The binder in this exercise covers a largely helical surface on a bacterial methyltransferase domain-containing protein. Exposed leucines run across this surface, with charged side chains and short loops around its edges.

Target sequence: MRITTLEELLEALDELFDDGSDLTRRGAQDPWERVFSQPGHPLASDLPDACLVDWTRQGLLPSGDGLTALDLGCGLGRNARWLARQGYAVTGLDLSPYAVGQARERTPGPDIRYLEGDVLRDPIPGGPFDVVYDSGCFHHLPPHRRLSYLHTLGQVLRPGGWFGLCTFAWGRMGSAKSDLELLRQGQLEGGVGYTLDDLREMFGGLDFVTGSLLSELEPASEPVFQMDFLQAALFRRPE

Starting sequence of the 80-residue minibinder: SRRGRSFDEVAEDFEDVADEFVEEEPPIVGGYTTTPAYAKRLLKLVIMDLMFEEPEKAEDFDFSQEELRDIARRFVRRRR

Co-folded model of the target and the binder:
Amino acid sequence: MRITTLEELLEALDELFDDGSDLTRRGAQDPWERVFSQPGHPLASDLPDACLVDWTRQGLLPSGDGLTALDLGCGLGRNARWLARQGYAVTGLDLSPYAVGQARERTPGPDIRYLEGDVLRDPIPGGPFDVVYDSGCFHHLPPHRRLSYLHTLGQVLRPGGWFGLCTFAWGRMGSAKSDLELLRQGQLEGGVGYTLDDLREMFGGLDFVTGSLLSELEPASEPVFQMDFLQAALFRRPE
Amino acid sequence: SRRGRSFDEVAEDFEDVADEFVEEEPPIVGGYTTTPAYAKRLLKLVIMDLMFEEPEKAEDFDFSQEELRDIARRFVRRRR
């Protein structure tokens, strides 16, 4: 057998993580359904991420009127709904059919398009977008699938657009292991922790705007979602 | 022919090929969202790990130097 395409190579490496720890793969069961269906689980929150509120308050993100946004790994839609209230025409994408169904149930009105899809493997309609936001999707990727994510981002993010990302902070949550260690052990340990320097290197084709722990942000004037182990970074794609 | 090459031998072959192509064209993965240096480093890591750490999966590959060049060219030249 020969590997003749990049996707075939990435598929071969997917099998290193066949213990169920790769939450970005489709399977017979939807592991996210258990997470999202538990009342009181933090990911079942209806509150926007503190960083979205803060970036908007600072004028780092534009007014949403006349602009489009993509919420990658939108879950139950908490950030997608907040972005829609800022005036964006929003698309929310999630791998979990349960999450997408619940996001639709929780979202009155036509201003958000929720899609079941795989950010790594499926084309995403409706782009390119003015804003792309990812909260909690990227840090579940196995190292080799960053190639897929970076490709998708280049397709969906408009030149001159903004990319926002919220991940586990290295040393606070998620694996602190190197990419090589993760690949050799074949286990993702619930997700990967990143430093801001890691994110700046990985997204080095974009201009870094700002980054911090969510716990370091100024108190918001509205209820927000935050956890002490989360950090966020905002980037802008050059024109 | 099955692979018994050391990690260093495979890494050297891939480094030479990847260096030549990354500088000439944007990487096919992440083209304008990452840098050529990062894309090259990640591609090297994933290919070398498959060939070294998972030899049973790699045994199905007949990797000649020209096949390594073909794989690297596809990584570098495609904009998917």
């Amino acid at each position: 057998m020969r590997i003749t395409t990049l996707e075939e190579l990435l598929e071969a490496l997917d099998e290193l993580f066949d213990d169920g720890s790769d939450l970005t793969r489709r399977g017979a069961q939807d592991p996210w359904e258990r997470v999202f269906s538990q009342p009181g689980h933090p990911l079942a929150s209806d509150l926007p991420d503190a960083c979205l509120v803060d970036w908007t308050r600072q004028g780092l993100l534009p007014s949403g009127d006349g602009l489009t946004a993509l919420d990658l790994g939108c879950g139950l839609g908490r950030n997608a709904r907040w972005l829609a209230r800022q005036g964006y025409a929003v698309t929310g994408l999630d791998l979990s059919p349960y999450a997408v169904g619940q996001a639709r149930e929780r979202t009155p009105g036509p201003d958000i398009r929720y899609l079941e899809g795989d950010v790594l493997r499926d084309p995403i309609p409706g782009g390119p977008f003015d804003v792309v936001y990812d909260s909690g999707c990227f840090h579940h990727l196995p190292p080799h699938r960053r190639l897929s994510y970076l490709h998708t981002l280049g397709q969906v993010l408009r030149p001159g657009g903004w990319f926002g990302l919220c991940t586990f902070a290295w040393g606070r949550m998620g694996s602190a292991k190197s990419d090589l260690e993760l690949l050799r052990q074949g286990q993702l340990e619930g997700g990967v922790g990143y430093t801001l320097d890691d994110l700046r290197e990985m997204f080095g084709g974009l201009d870094f705007v700002t980054g911090s722990l969510l716990s370091e942000l100024e108190p918001a004037s509205e209820p927000v979602f935050q956890m002490d182990f989360l950090q966020a970074a905002l980037f802008r794609r050059p024109e | 022919s099955r692979r018994g090459r050391s990690f260093d031998e495979v890494a050297e072959d891939f480094e030479d090929v990847a260096d030549e192509f990354v500088e000439e064209e944007p990487p096919i993965v992440g083209g304008y969202t990452t840098t050529p240096a990062y894309a090259k480093r990640l591609l090297k890591l994933v290919i070398m790990d498959l060939m070294f750490e998972e030899p049973e999966k790699a045994e199905d590959f007949d990797f000649s130097q020209e096949e390594l060049r073909d794989i690297a060219r596809r990584f570098v030249r495609r904009r998917r």

Every structure here, and every gain, loss or lack of change, is a computed estimate, not a measurement.

In the starting model, the binder's third helix lies along target R146, L147, L180 and L183, and the loop before it reaches target L150 and M202. Each design makes substitutions in the parent, meaning the best binder so far, and is compared with it.

Design 1. What happens when the starting binder receives Y32D, F75L and R79L?

Result: The substitutions are expected to hurt, and the parent stays. The model cannot place this variant reliably. In the parent, binder F75 rests on target L6 and L9, Y32 only grazes the target, and R79 has no lasting contact. A smaller side chain at 75 may cover those leucines less well, though any of the three changes could be responsible.

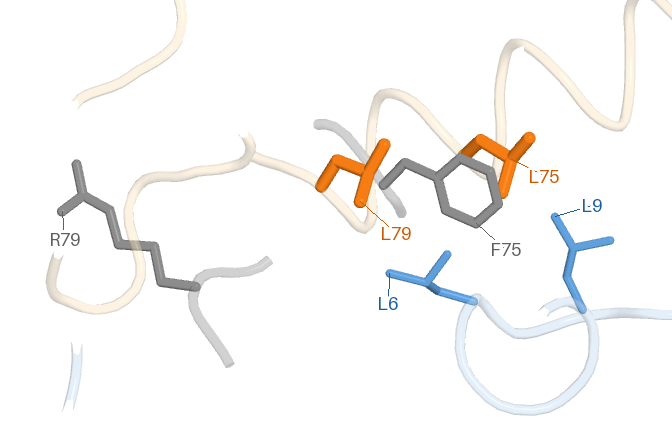
F75L and R79L are shown with target L6 and L9, with old side chains in gray, new ones in orange and target residues in blue. Each close-up shows one of several predicted models, with close polar atoms joined by dashes; the description keeps to bonds found in a majority of the models.

Design 2. How does the pair P27A and T33S fare?

Result: This is expected to be a weaker binder, so it is set aside. No dependable pose emerges. In the parent, P27 has no regular partner, while T33, in a loop, hydrogen-bonds to the backbone of target L150 and G205 and touches L153 and L206. Serine lacks threonine's methyl group and alanine is more flexible than proline, so this stretch may be less firmly held.

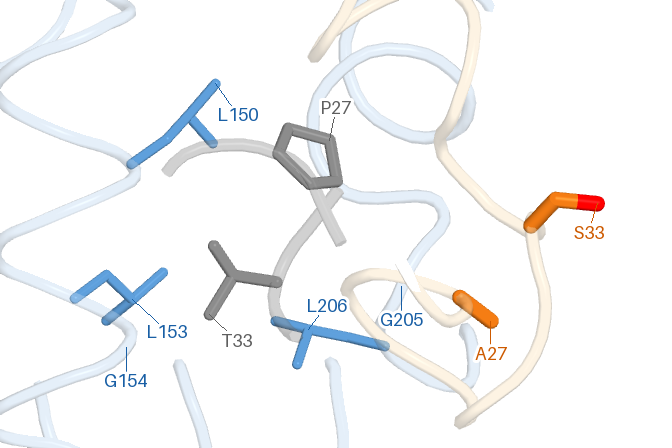
T33S and P27A are overlaid on the parent's pose near target L150, L153, G154, G205 and L206.

Design 3. What if E25Y, P27A and T33S are made together?

Result: The combination is expected to help greatly, and it becomes the parent. Binder E25 had no stable contact, but Y25 lies against target L6, L147, S148 and H151. The pose shifts: A27 meets target H151 and G154, S33 keeps the hydrogen bonds that threonine made, and binder F21 settles on target T5, L6 and L9. Only E25Y separates this design from design 2, so the tyrosine makes the difference in this background. Its ring probably suits the leucine-lined site between two target helices better than a charged carboxylate does.

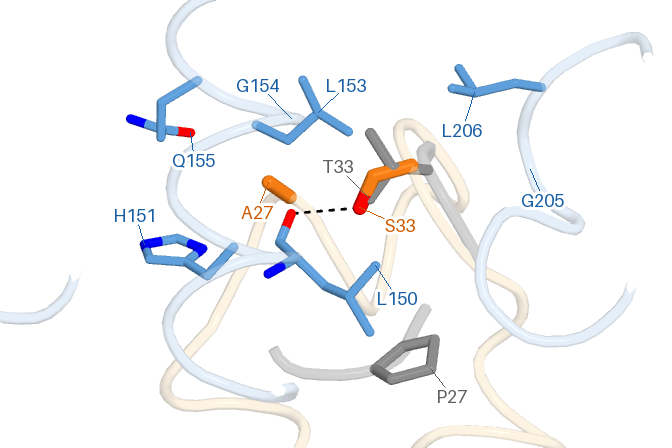
T33S and P27A appear beside target L150, H151, L153, G154 and G205.

Design 4. What do I28N, F75Y and R79N do to this parent?

Result: They are expected to hurt badly and are not kept. The variant has no reliable placement. In the parent, binder I28 sits against target L147, L150 and H151, whereas F75 now has no steady partner and R79 only brushes target R184. Putting a polar amide against those leucines is the likeliest cost.

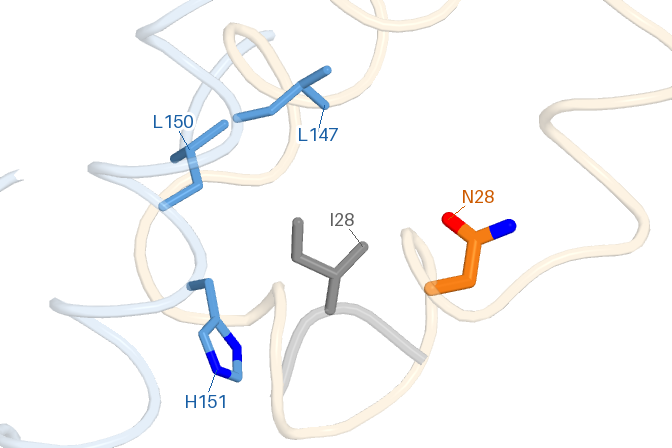
I28N is overlaid on the parent's pose with target L147, L150 and H151.

Design 5. How does the binder respond to A27P, T35N and D49N?

Result: A much weaker binder is expected, and the parent is unchanged. The pose becomes uncertain. In the parent, A27 and T35 lie close to target G154 and G204 respectively, and D49 touches target L180 and L183. Glycines allow a close approach, which larger side chains might obstruct, but the three effects cannot be separated.

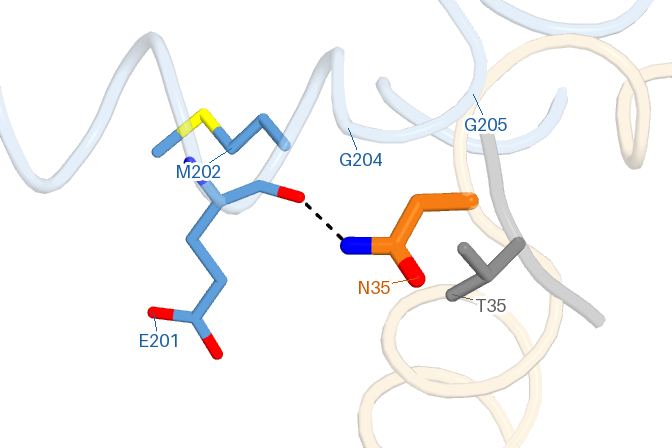
T35N is shown with target E201, M202, G204 and G205.

Design 6. What is the effect of K57L with R79Y?

Result: The pair is expected to help, and this design becomes the parent. K57, in the binder's fourth helix, had no consistent contact, while L57 rests on target I3. Y79 finds no regular partner where arginine grazed target R184. Elsewhere, binder P26, L42 and L45 pick up target H151, R146 and D179, respectively. The hydrophobic pairing at 57 is a plausible source of the gain, although it is not tested alone.

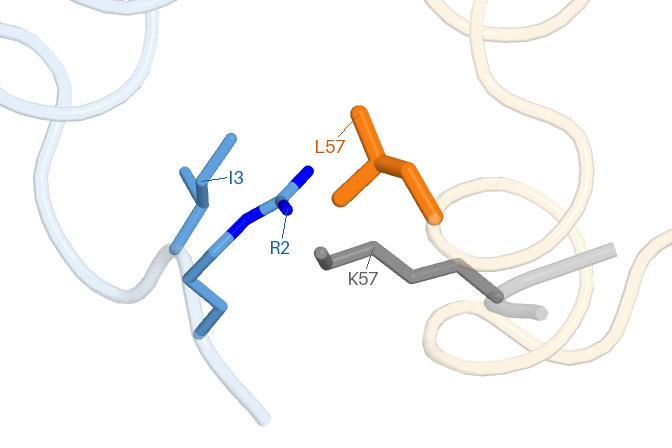
K57L is shown near target R2 and I3, with the old binder overlaid on the new pose.

Design 7. What follows from E24K, D49Y and F61I?

Result: This is expected to be a far weaker binder and is dropped. Binder E24 lay against target T5 and L6 and hydrogen-bonded to the L6 backbone; K24 does neither. Y49 extends from aspartate's partner, target L183, to L13, L16, L180 and R184, and position 61 trades target M1 for I3. The pose shifts, and binder Y25 leaves target L6 and L10. Target L6 begins a helix, where exposed backbone NH groups favor an acceptor such as glutamate. Losing that interaction may outweigh the new contacts at 49.

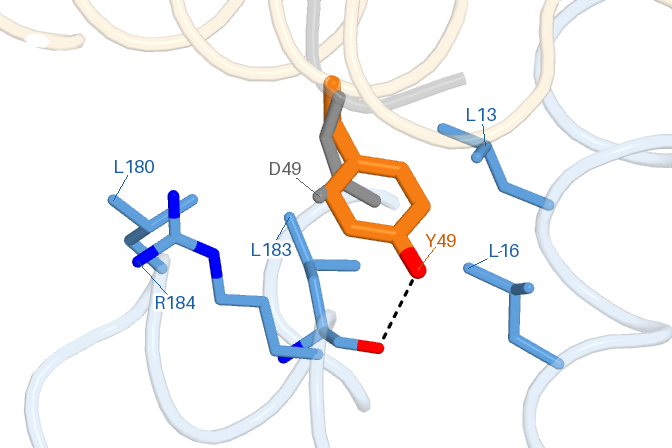
D49Y is shown among target L13, L16, L180, L183 and R184.

Design 8. How do F21W, E24A and P26A compare with the parent?

Result: They are expected to hurt severely, so the parent stands. All three positions lose their hold: F21 on target T5, L6 and L9, E24 on target T5 and L6, and P26 on target H151. In the shifted pose, binder Y25 also loses target L10, L147 and its hydrogen bond to S148. Tryptophan may be too bulky here, and alanine cannot supply glutamate's side-chain hydrogen bond.

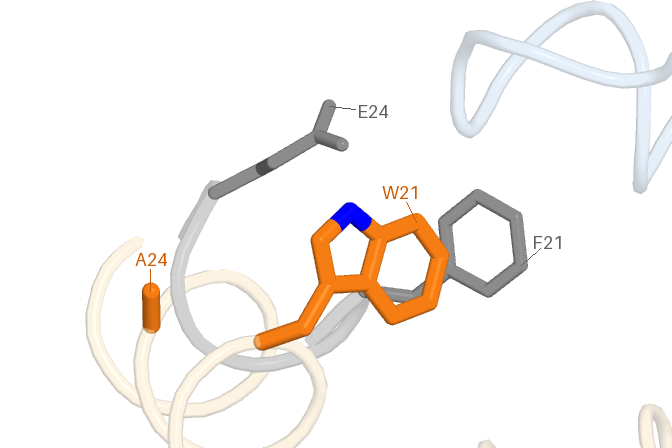
F21W and E24A are shown with the old binder overlaid on the new pose and no target residue near enough to draw.

Design 9. What about E24Q, P26K and Y32H?

Result: Expect a weaker binder, which is not carried forward. Q24 preserves glutamate's contacts and adds a hydrogen bond to the backbone of target T4, consistent with a preference for an acceptor here. However, K26 gives up proline's contact with target H151, and H32 keeps target R237 but loses G154. Binder Y25 also parts from target L10 and S148. A looser fit along the target helix carrying S148, H151 and G154 may explain the decline.

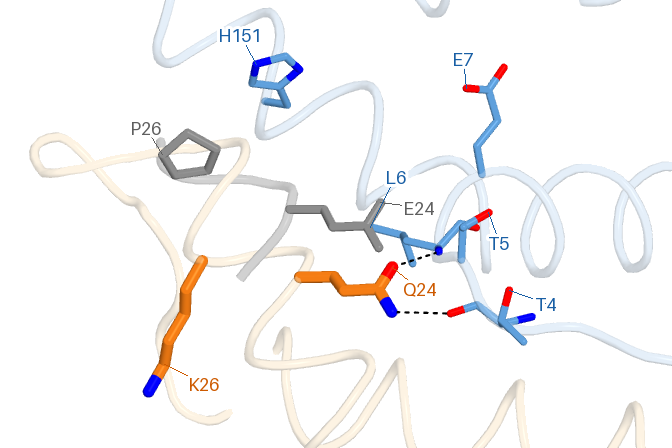
E24Q and P26K are shown with target T4, T5, L6, E7 and H151.

Design 10. What happens with Y25E, S33T and Y38G?

Result: The set is expected to hurt greatly and is discarded. No trustworthy pose remains. Two substitutions restore starting residues, removing the ring at 25. The third strips away Y38, which in the parent hydrogen-bonds to target R146 and lies against L150, E201 and M202. Losing both tyrosines probably leaves gaps in the interface, and glycine may also destabilize the binder's third helix.

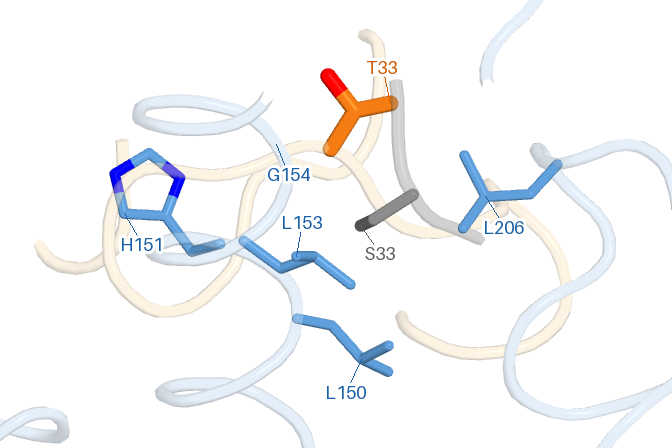
S33T is overlaid on the parent's pose near target L150, H151, L153, G154 and L206.

Design 11. How does Y25W fare alongside L45V?

Result: The design is expected to bind much more weakly, and the parent is retained. Tyrosine reached target L6, L10, L147, S148 and H151. W25 instead lies on target T5, L6 and L9, the very residues that binder F21 now loses. V45 keeps target D179 and L180 but falls short of leucine's contact with L183. The larger ring seems to take over a neighbor's site while vacating its own.

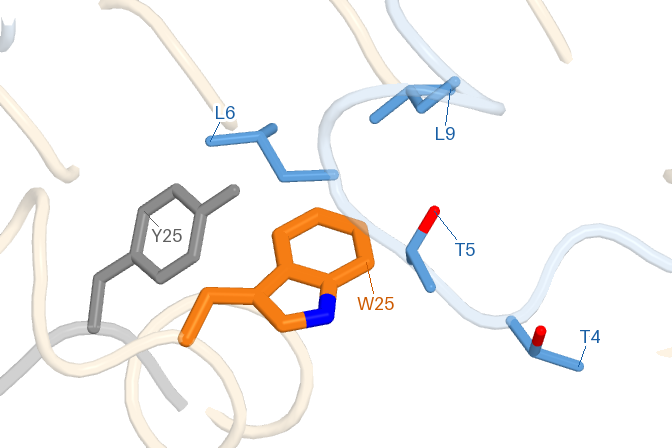
Y25W is shown near target T4, T5, L6 and L9, with the old binder overlaid on the new pose.

Design 12. What do Y25F, D49N and F61Y change?

Result: They are expected to hurt considerably and are left behind. F25 touches only target T5 and L6, and has no hydroxyl to bond with S148. N49 merely skims the area where aspartate met target L183, and Y61 loses phenylalanine's contact with target M1. Binder P26 and L57 lose their partners too. The tyrosine hydroxyl may help position the ring at 25, though the accompanying substitutions leave that unproven.

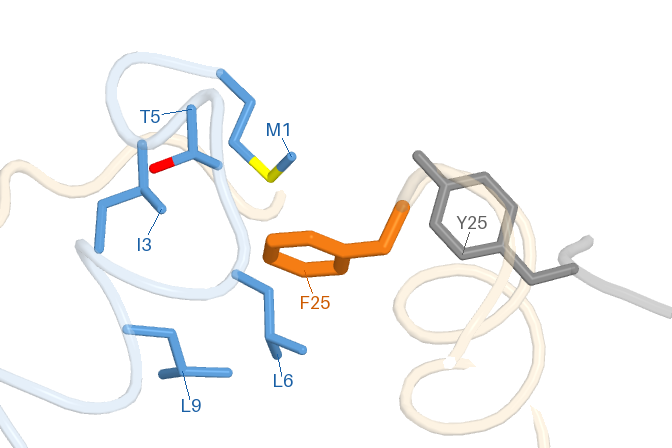
Y25F is shown near target M1, I3, T5, L6 and L9, with the old binder overlaid on the new pose.

Design 13. What is the outcome of I28W, I47L and E54R?

Result: A far weaker binder is expected, so the parent holds. W28 keeps target L147 but exchanges isoleucine's contacts with L150 and H151 for L6. Position 47 still touches target L9, and position 54 goes from no steady partner to brushing target M1. The pose shifts, binder F21 leaves its site, and binder R74 comes near the like-charged target R2. Tryptophan may be too large for the space that isoleucine fills.

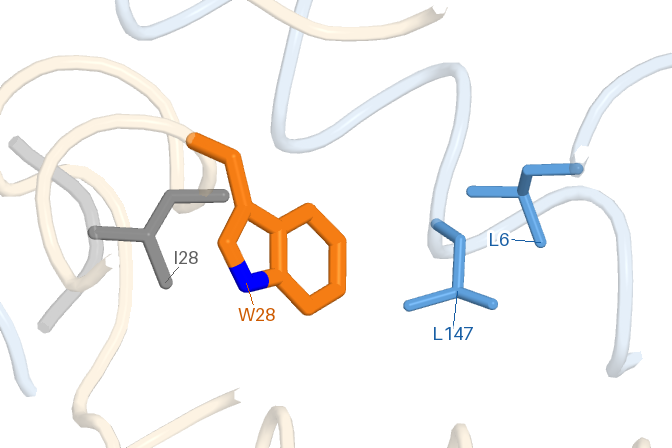
I28W is shown with target L6 and L147, with the old binder overlaid on the new pose.

Design 14. How does the parent take Y32V, T34V and D49Y?

Result: These are expected to hurt markedly, and none is kept. The model finds no convincing pose. In the parent, Y32 spans target G154 and R237, D49 touches target L183, and T34 rests on target L150 while hydrogen-bonding to the M202 backbone. Valine matches threonine's shape without its hydroxyl, so a lost hydrogen bond is one possible cause.

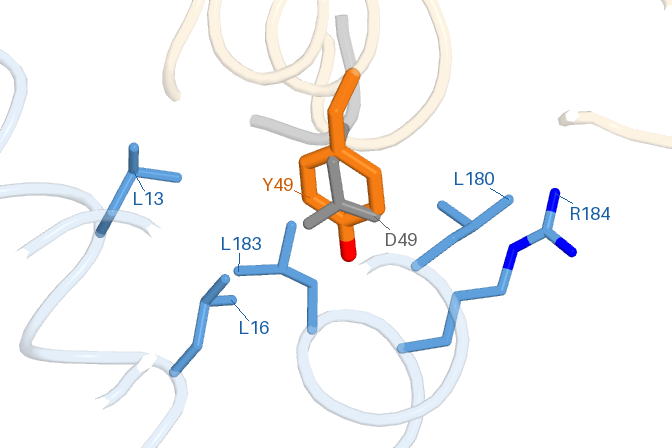
D49Y is shown with target L13, L16, L180, L183 and R184.

Design 15. What comes of T34E, Y38I and L45A?

Result: This is expected to be a much weaker binder and is not adopted. Its placement is unresolved. Binder T34 and Y38 normally share target L150 and M202, while L45 covers target D179, L180 and L183. Glutamate would bring a negative charge near target E201, isoleucine cannot reproduce tyrosine's hydrogen bond to target R146, and alanine offers little surface. Each could contribute.

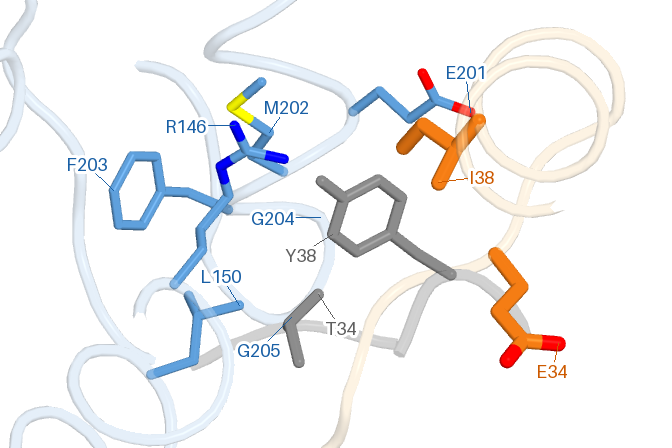
T34E and Y38I are overlaid on the parent's pose near target R146, L150, E201 and M202.

Design 16. What if the substitutions are Y25I, S33N and E54W?

Result: They are expected to hurt substantially, and the parent stays. The variant cannot be positioned with confidence. Isoleucine lacks the reach and hydroxyl with which Y25 engages target S148, and asparagine may crowd the close fit of S33 against target L150 and L153. Binder E54 has no lasting contact, so the contacts say little about that change.

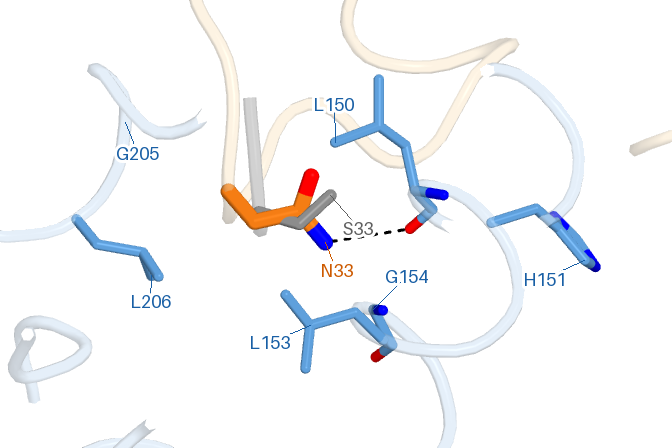
S33N is shown with target L150, H151, L153, G154 and L206.

Design 17. What do Y38A and L43A do together?

Result: Expect a much weaker binder; the parent is kept. No credible pose is found. Both substitutions trim the binder's third helix, removing the ring that lies between target R146 and M202 and the leucine that meets target L147. The lost packing and hydrogen bond probably account for the drop.

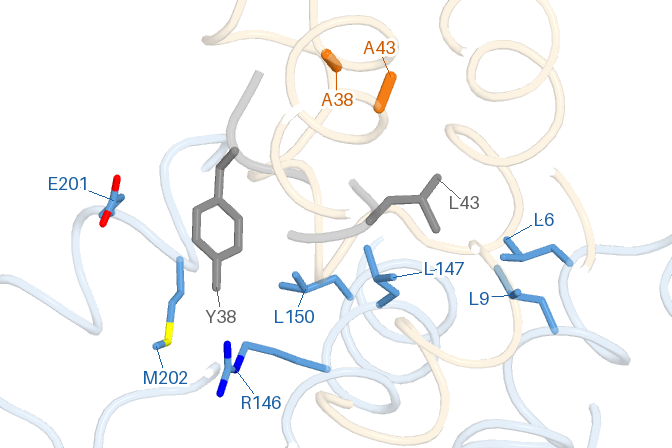
Y38A and L43A are overlaid on the parent's pose near target R146, L147, L150, E201 and M202.

The best binder overall is design 6, which carries E25Y, P27A, T33S, K57L and R79Y. It is expected to be a far stronger binder than the start, and its interface is modelled with confidence.

Final sequence: SRRGRSFDEVAEDFEDVADEFVEEYPAIVGGYSTTPAYAKRLLKLVIMDLMFEEPELAEDFDFSQEELRDIARRFVRRYR

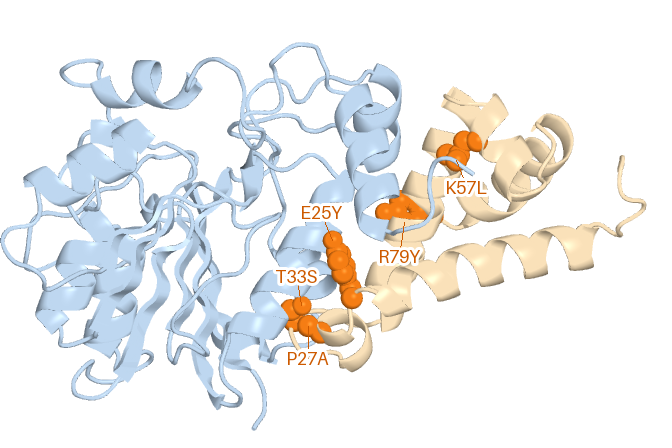
The final complex shows the target in pale blue, the binder in pale orange and the side chains that differ from the start as orange spheres.

For this target, the predictions favor hydrophobic cover over its leucines, held in place by hydrogen bonds. The clearest preference is tyrosine at binder position 25, with its ring against target L6, L10, L147 and H151 and its hydroxyl toward S148. Designs with glutamate, tryptophan, phenylalanine or isoleucine there all do worse.

The remaining preferences are inferred from grouped substitutions and modelled contacts. At the target's N-terminus, the predictions favor binder F21, a hydrogen-bond acceptor at 24 and leucine at 57. Along target L147 to G154 and the nearby M202, they favor compact P26 and A27, a medium-sized aliphatic residue at 28, small hydroxyl-bearing residues at 33 and 34, and tyrosine at 38. Binder L42, L43, L45, V46, I47 and L50 supply further nonpolar cover, while R41 and R80 form salt bridges with target E201 and D198, respectively.

The predictions argue against tryptophan at binder positions 21, 25 and 28, a polar residue at 28, lysine or alanine at 24 and 26, and smaller side chains at 38 and 45. They also give no support to extra contacts at one edge, such as tyrosine at 49, when these come with a looser hold around Y25.